A minibinder for the Pedobacter SecDF P1 head subdomain

The target is a SecDF P1 head subdomain domain-containing protein from Pedobacter, and the binder is a minibinder of 83 residues.
Target sequence: MACVDNKSTGRQTKPEDGLISDAEHHIKDNPEIAQQKGPTLYTGWYYVVDSGKGIKRQLDKSKEIYFIDRHPIVTPSNFINLSIEENYEGGVEYCRLFMELDGPGSKLWAAATKKAIGKQLAFILDNRLLYVAPVFAQILNGMTVINLTNYSKEEFENFKTIIKSER
Starting binder sequence: MTEEDKKELRELLERIKKVEIPDVYDIQLEFAAFIEPFIGLLGPEDEIALMMVLFPAPGRNEEERKRVAQLAMIKIAERLLSL

The predicted pose of the binder on its target:
Amino acid sequence: MACVDNKSTGRQTKPEDGLISDAEHHIKDNPEIAQQKGPTLYTGWYYVVDSGKGIKRQLDKSKEIYFIDRHPIVTPSNFINLSIEENYEGGVEYCRLFMELDGPGSKLWAAATKKAIGKQLAFILDNRLLYVAPVFAQILNGMTVINLTNYSKEEFENFKTIIKSER
Amino acid sequence: MTEEDKKELRELLERIKKVEIPDVYDIQLEFAAFIEPFIGLLGPEDEIALMMVLFPAPGRNEEERKRVAQLAMIKIAERLLSL
Repeated sequence: MACVDNKSTGRQTKPEDGLISDAEHHIKDNPEIAQQKGPTLYTGWYYVVDSGKGIKRQLDKSKEIYFIDRHPIVTPSNFINLSIEENYEGGVEYCRLFMELDGPGSKLWAAATKKAIGKQLAFILDNRLLYVAPVFAQILNGMTVINLTNYSKEEFENFKTIIKSER
Repeated sequence: MTEEDKKELRELLERIKKVEIPDVYDIQLEFAAFIEPFIGLLGPEDEIALMMVLFPAPGRNEEERKRVAQLAMIKIAERLLSL
């Protein structure tokens, strides 16, 4: 129930006007914030936190806004294997990026997923918020996964390349 | 699983089959908690469906993701009942 109660696209979209330059008559044709502000979030999994307690990020390809804890749970140094699978389940065709965690990462991930039951975790790729995942259970098998249908296999290969470059 | 566990699982499975789409995540939270002690009974062939129960399922929109999650829960429940 909690993740439903915390979701609202209307709460966050007024921003900014973005400190628009003085060309007042043309500035408003850009509907989104061109660049997300605040400290850089390096690639990894993070807690989603309450409004005002974290770093504001807009979900990629969406108008949804989330607040992301500053401290990563696991980072690319913890990812020992990455693989991409194309799958078909329930009538849906999708790509998955599997990321196997090392020993320390697996322990951190198990603790984080337990803490986040009924809440959300966020995956950041090079300062971009790509994925927000509701968590239903503790994950003990040392695996994390991104299941996205709005990205091509080519885009997933690029994600994998970026993650590997940051190990 | 005890016979009482299986009875409870059958009752939960019937609720999962009937759940309305807006309520899928709520019952998913309940189901994930119920099966937690039994996950060790599942094999590698169940891993894909299990991850769609414990973590988000894929889909083009929220309704589709919830429908895929519902199907995954049914598959896991039926698998556990078959053991």
Every structure and every binding effect described here came from computation; nothing was measured at the bench.

The first variant joined Q28A + G59A, one substitution in the binder's second helix and one in a loop. It was expected to be a much weaker binder, so the starting design stayed in place. Q28 had lain against the target's F136, and the backbone of G59 had hydrogen-bonded to the target's T149. With both changed, the model gave no trustworthy placement. Alanine's shorter side chain may have given up contact with F136, but the pair does not show which substitution did the harm.

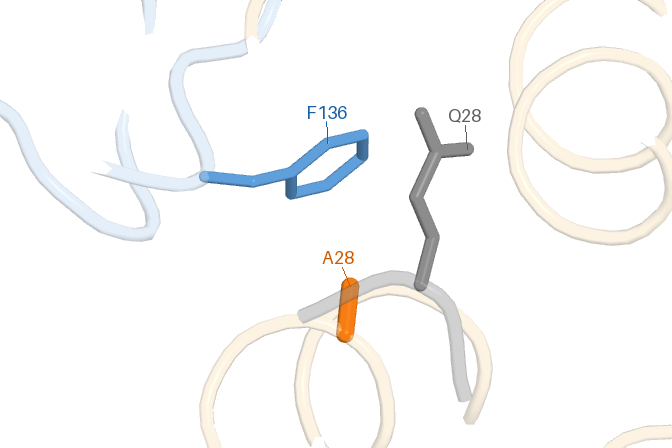
Close-up of Q28A, with the old side chain in gray, the new one in orange and the target's F136 in blue. These views use one predicted model apiece and draw its polar contacts as dashes; the text counts only contacts that most of the models share.

R65I + K75R came next, both in helix 4. This variant was expected to help, and it became the best design so far. Neither residue had a steady target contact before or after. The one recorded gain was elsewhere, a hydrogen bond from the backbone of the binder's R60 to the target's T149. The contacts therefore do not explain the result well, and credit cannot be divided between the two.

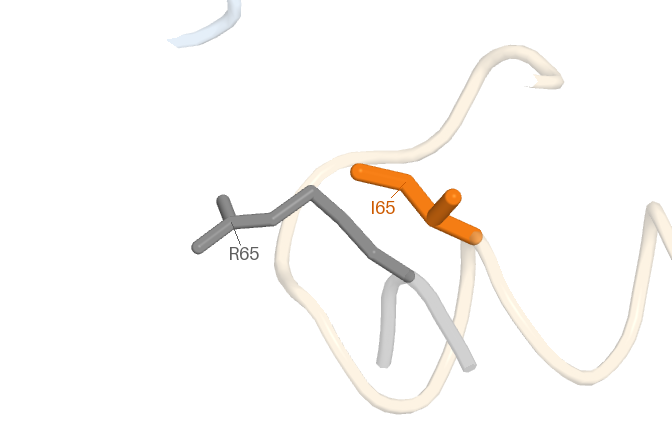
Close-up of R65I, where no target residue lies close enough to be drawn.

F55L + E64L followed, in a loop and in helix 4. It was expected to hurt badly and was set aside. F55 had sat among the target's W45, W109, A133, V135, I139 and V145; L55 kept only I139, plus a backbone hydrogen bond to Y131. L64 gained contact with V92 and T149, but the whole binder shifted. Losing so much nonpolar contact around residue 55 probably mattered, though either substitution could have set off the shift.

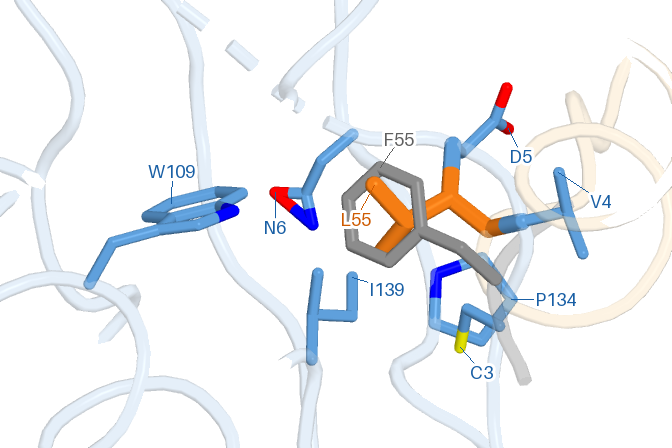
Close-up of F55L, with W109, P134 and I139 among the target residues drawn.

F55Y + G59I changed two positions in the same loop. This variant too was expected to be a far weaker binder, and it was not kept. The model no longer placed either residue reliably. Tyrosine keeps the aromatic ring but adds a polar hydroxyl, which may sit poorly in that largely nonpolar pocket. Isoleucine is also much bulkier than glycine, so the cause stays open.

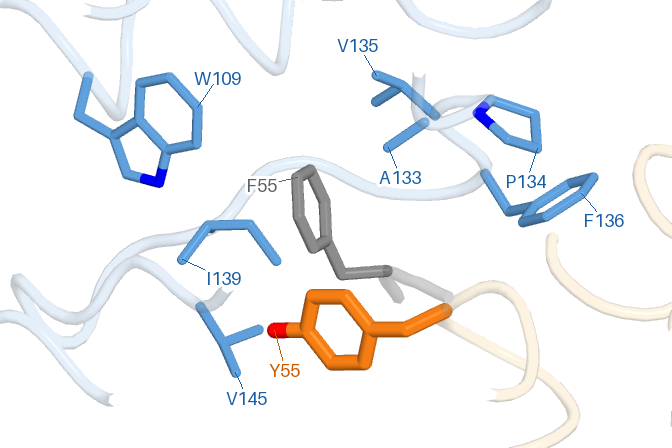
Close-up of F55Y, with the target's W109, A133, V135, I139 and V145 among the residues drawn.

A32S was a single substitution in helix 2. It was expected to make almost no difference, and the best design so far stood. Both alanine and serine touched the target's F136. Serine is only slightly larger, which may be why it was accepted. Elsewhere, E64 gained contact with V92 while R60 lost its backbone hydrogen bond to T149.

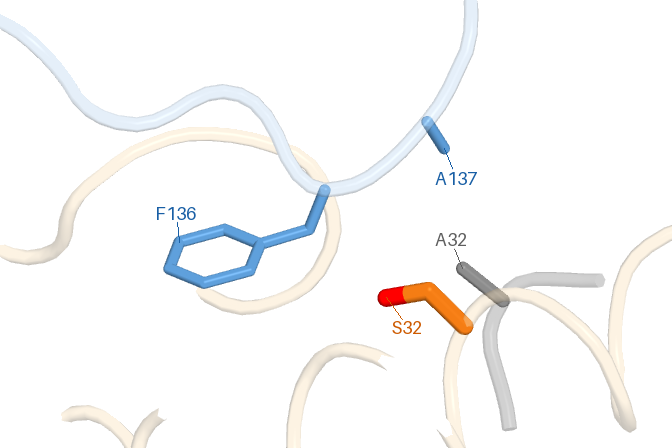
Close-up of A32S, with the target's F136 and A137 drawn.

P56Y put a large aromatic residue into the loop. It was expected to bind about as well as before, so it was not carried forward. P56 had rested on the target's A133 and P134. Y56 kept A133, exchanged P134 for Y131 and N147, and used its side chain to hydrogen-bond to the backbone of N147. The new contacts probably just offset the one lost.

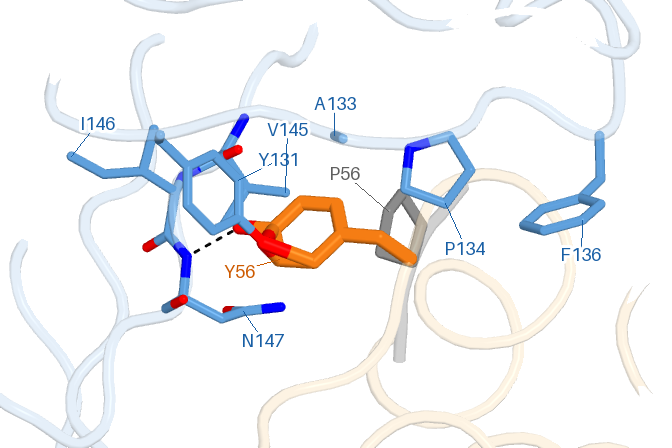
Close-up of P56Y, with Y131, A133, P134 and N147 among the target residues drawn.

V53N + E64D paired a substitution in helix 3 with one in helix 4. It was expected to hurt severely, and the best design so far was unchanged. V53 had made only slight contact with the target's F136, and E64 had none that was steady. Neither new residue was placed with confidence. Asparagine is polar where valine was not, a plausible cause, but the pair leaves it unproven.

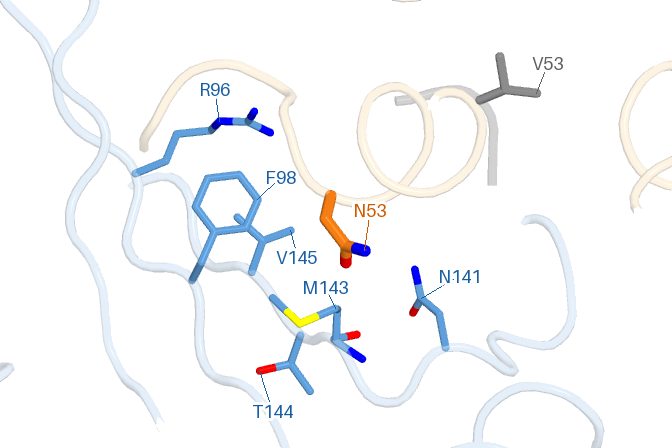
Close-up of V53N, laid onto the earlier design's pose, with R96, F98, M143 and V145 among the target residues drawn.

E36H changed one residue in helix 2. It was expected to be a stronger binder and became the best design so far. E36 had made no steady contact. The side chain of H36 hydrogen-bonded to the backbone of the target's Q138 and lay against Q138 and L140. Histidine's ring can offer both polar and flat contact, which probably outweighed the loss of the R60 backbone hydrogen bond to T149.

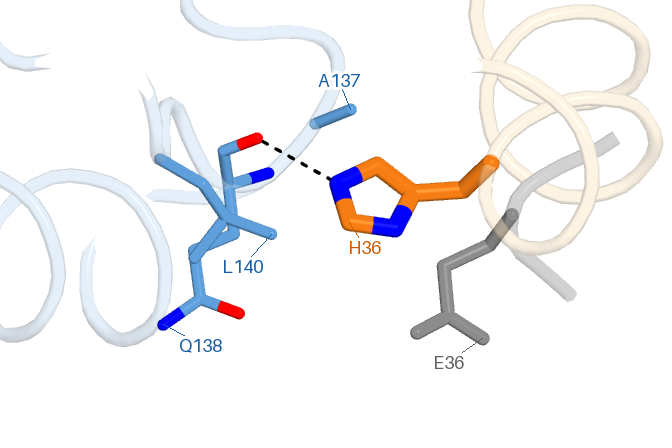
Close-up of E36H, with the target's A137, Q138 and L140 drawn.

I48P placed a proline in helix 3. Alone, it was expected to weaken binding greatly, and it was rejected. I48 had only brushed the target's E85, N87, Y94 and R96, whereas P48 gained a backbone hydrogen bond to R96. Against that, M51 lost M143, P56 lost A133, and L54 lost its backbone hydrogen bond with A137. Proline restricts the backbone, which may have disturbed these neighbors.

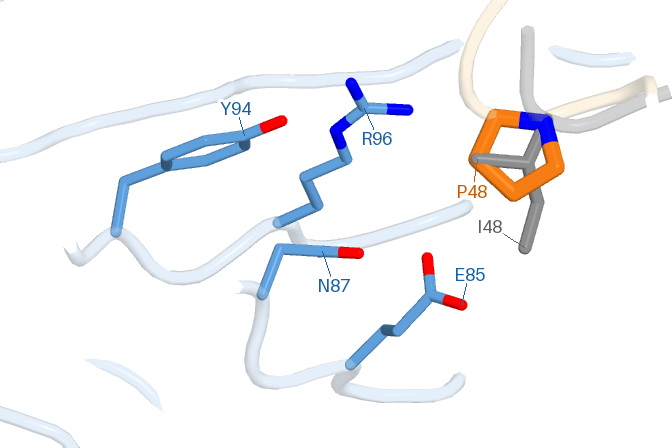
Close-up of I48P, with the target's E85, N87, Y94 and R96 drawn.

L54M + R60K altered helix 3 and the loop after it. This variant was expected to be a much weaker binder and was dropped. L54 had paired through its backbone with the target's F136 and A137. M54 lost that pairing, although its side chain touched V135, F136, A137 and I139. The pose shifted, and H36 lost its hydrogen bond to Q138. More side-chain contact apparently did not make up for the lost hydrogen bonds.

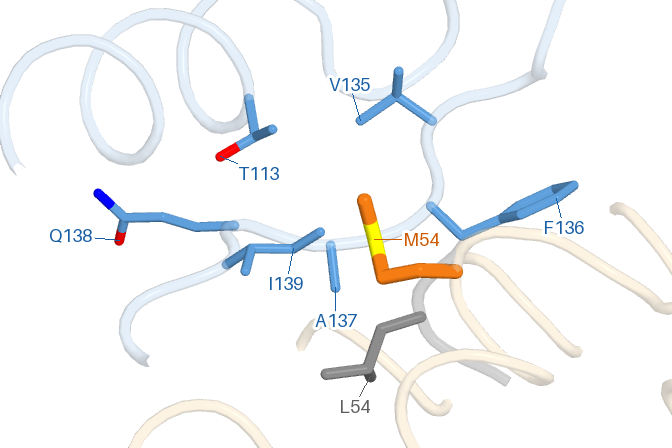
Close-up of L54M in the variant with R60K, with V135, F136, A137 and I139 among the target residues drawn.

L54M was then tried alone. It was expected to hurt just as severely, and the best design so far remained. No dependable placement came out for M54, so there were no new contacts to compare. The result does show that this substitution is enough to do harm without R60K. Methionine is longer and more flexible than leucine, which may suit this position less well.

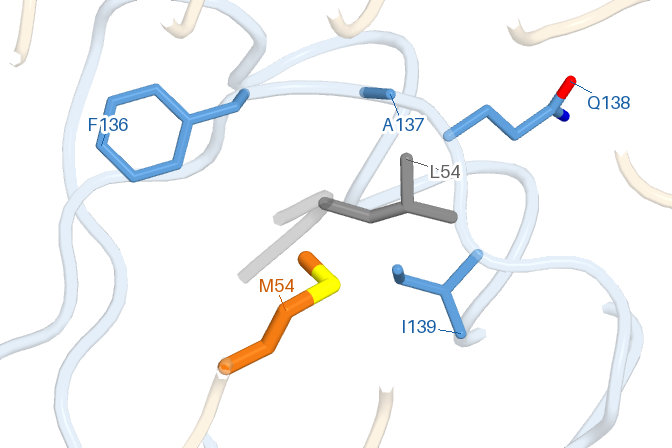
Close-up of L54M alone, laid onto the earlier design's pose, with the target's F136, A137, Q138 and I139 drawn.

L54M + I65R restored the starting arginine at position 65 alongside the methionine. It was expected to be a weaker binder, though not as drastically, and was not adopted. M54 now kept all of leucine's contacts, including the backbone hydrogen bonds with F136 and A137. Residue 65 still touched nothing steadily; the only recorded loss was between M51 and the target's M143. The contacts do not explain why this pair fared less badly than L54M alone.

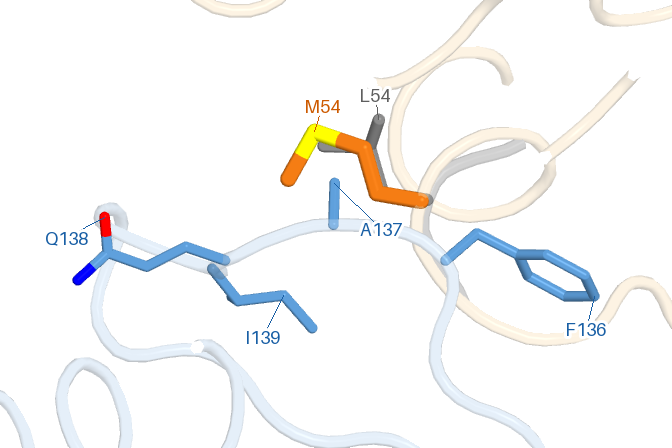
Close-up of L54M in the variant with I65R, with the target's F136, A137, Q138 and I139 drawn.

I65R by itself was also expected to hurt, and it was left out. Again there was no steady contact at position 65, and again M51 lost M143. This isolates a preference for isoleucine over arginine in this background. Since residue 65 does not touch the target, the effect is probably indirect.

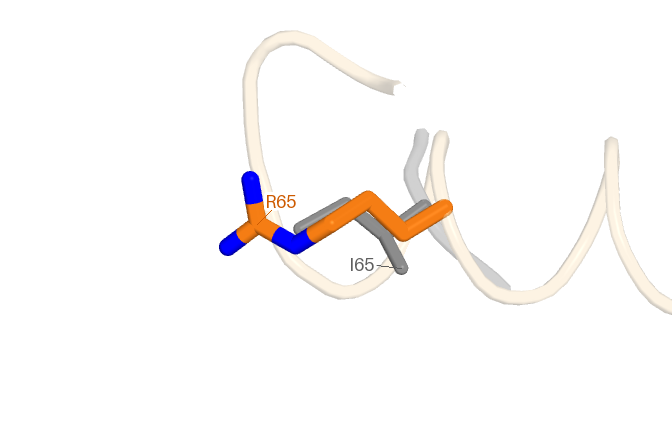
Close-up of I65R, where no target residue lies close enough to be drawn.

I48P + P56G brought the helix 3 proline back together with a glycine in the loop. The pair was expected to help and became the best design so far. P48 again hydrogen-bonded through its backbone to R96. G56 gave up proline's contacts with A133 and P134 but kept the backbone hydrogen bond to N147. E47 gained M143, M51 gained V145 and M52 gained R96, while L54 lost side-chain contact with A137. Glycine's flexibility may have let the loop accommodate P48, but P56G was never tested alone.

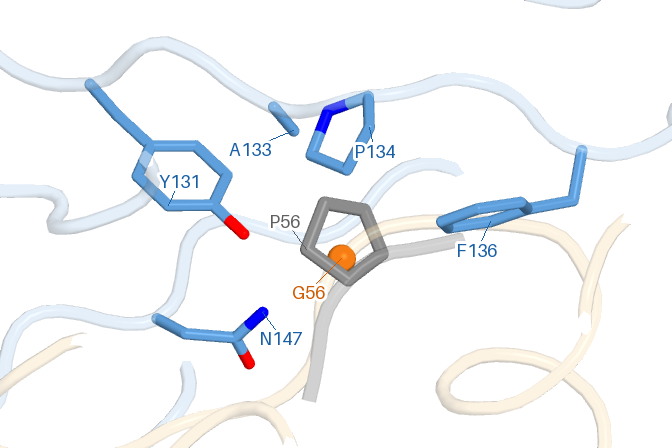
Close-up of P56G, with the target's Y131, A133, P134, F136 and N147 drawn.

F55L was tested on its own in this new background. It was expected to leave binding about where it was, so F55 was retained. L55 still touched W45, W109, A133 and I139, losing only V135 and V145. Leucine is also nonpolar, which probably explains why it could stand in here.

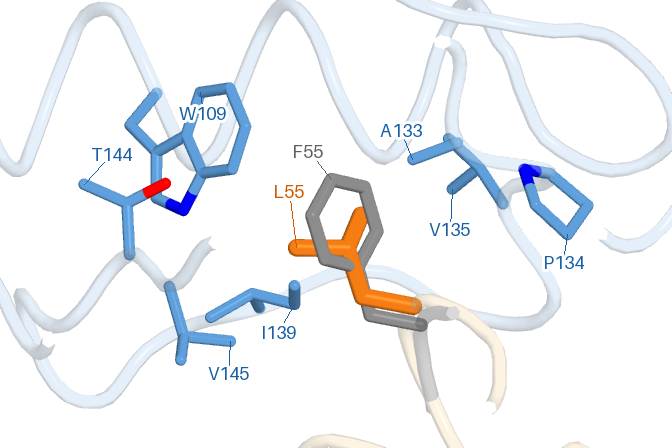
Close-up of F55L alone, with W109, A133, V135, I139 and V145 among the target residues drawn.

A57Y + E62L changed the loop and helix 4. No real change in binding was expected, and the pair was not taken up. A57 had made only marginal contact; Y57 reached the target's V4, P134 and F136 and gained a backbone hydrogen bond to Y131. L62, like E62, touched nothing steadily. Meanwhile E47 lost M143, and the backbone of G56 paired with P134 instead of N147. Gains and losses seem to have balanced.

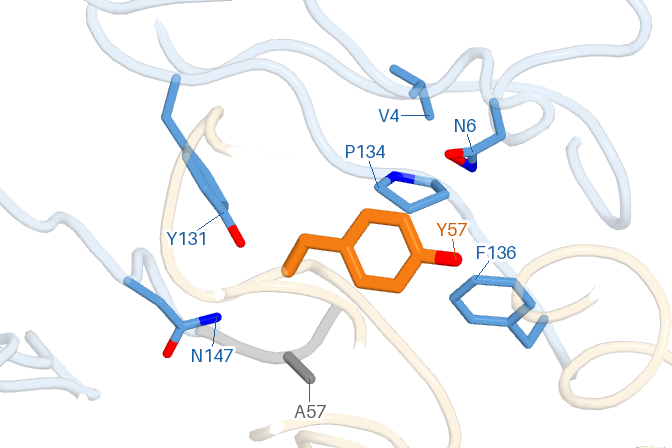
Close-up of A57Y, with V4, Y131, P134, F136 and N147 among the target residues drawn.

Y25S + Q28V altered two helix 2 residues facing F136. The variant was expected to bind about equally well, and the best design so far held. S25 lost Y25's contact with P134 and nearly all of its contact with F136, while V28 still rested on F136. Valine's nonpolar side chain may have helped to cover the loss of the tyrosine, though neither substitution was tried alone.

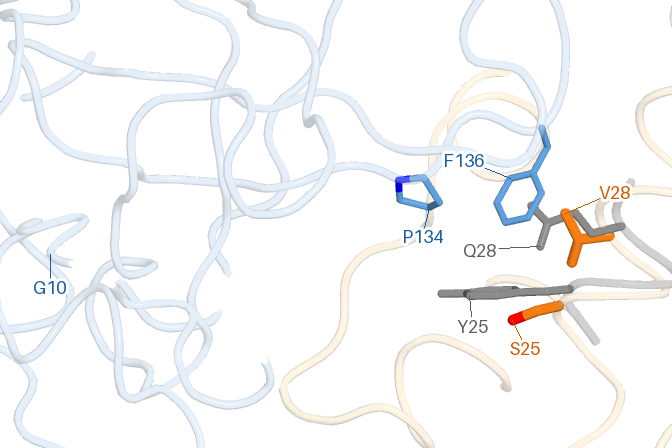
Close-up of Y25S and Q28V, with the target's G10, P134 and F136 drawn.

A57I put a branched, nonpolar residue in the loop. It was expected to be a weaker binder and was not kept. I57 gained contact with F136, but E47 lost M143 and M52 lost Y94. The tyrosine variant had also lost the E47 contact without a predicted penalty, so that loss alone is a poor explanation.

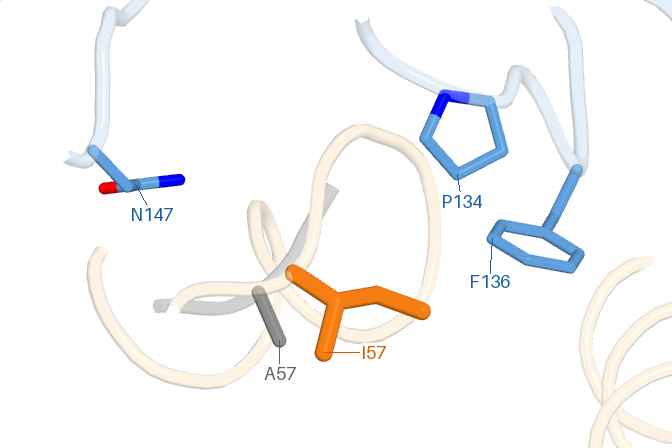
Close-up of A57I, with the target's P134, F136 and N147 drawn.

The overall best was therefore the design carrying E36H, I48P, P56G, R65I and K75R, which was expected to be a far stronger binder than the starting design.
Final binder sequence: MTEEDKKELRELLERIKKVEIPDVYDIQLEFAAFIHPFIGLLGPEDEPALMMVLFGAPGRNEEEIKRVAQLAMIRIAERLLSL

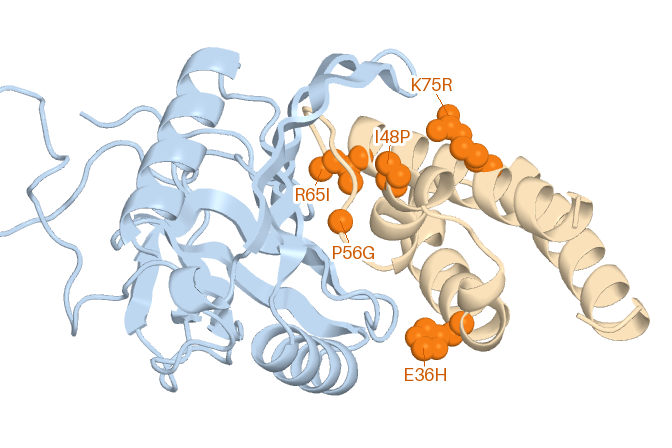
The whole final complex, with the target in pale blue, the binder in pale orange, and the side chains that differ from the start as orange spheres.

The predictions favor a binder that covers the target's F136 with helix 2 and fills the nonpolar pocket around W45, W109, A133 and V145 from the loop. Position 55 wants a large nonpolar side chain: phenylalanine serves, and leucine was tolerated in the later background. Tyrosine there remains doubtful because it was tried only with G59I. Position 54 should stay leucine, with its backbone paired to F136 and A137, since every variant with methionine was expected to hurt. Position 36 favors histidine, which reaches Q138 and L140.

Proline at 48 is favored only alongside glycine at 56, where the backbone can still hydrogen-bond to N147. Position 65 favors isoleucine over arginine, despite having no target contact. Arginine at 75 forms a modelled salt bridge with the target's E89 in the final design, a sensible match of charges, but its own contribution was not isolated. Position 32 needs to touch F136 and accepts alanine or serine.

Some cautions are weaker. Glycine at 59 is the safer choice, since both replacements came in variants expected to do much worse, though each had a partner. Swapping V53 for a polar residue is risky for the same reason. At 57, isoleucine is best avoided, while tyrosine brought contacts but no predicted gain. The wider lesson is to judge a new contact by what the rest of the interface gives up for it.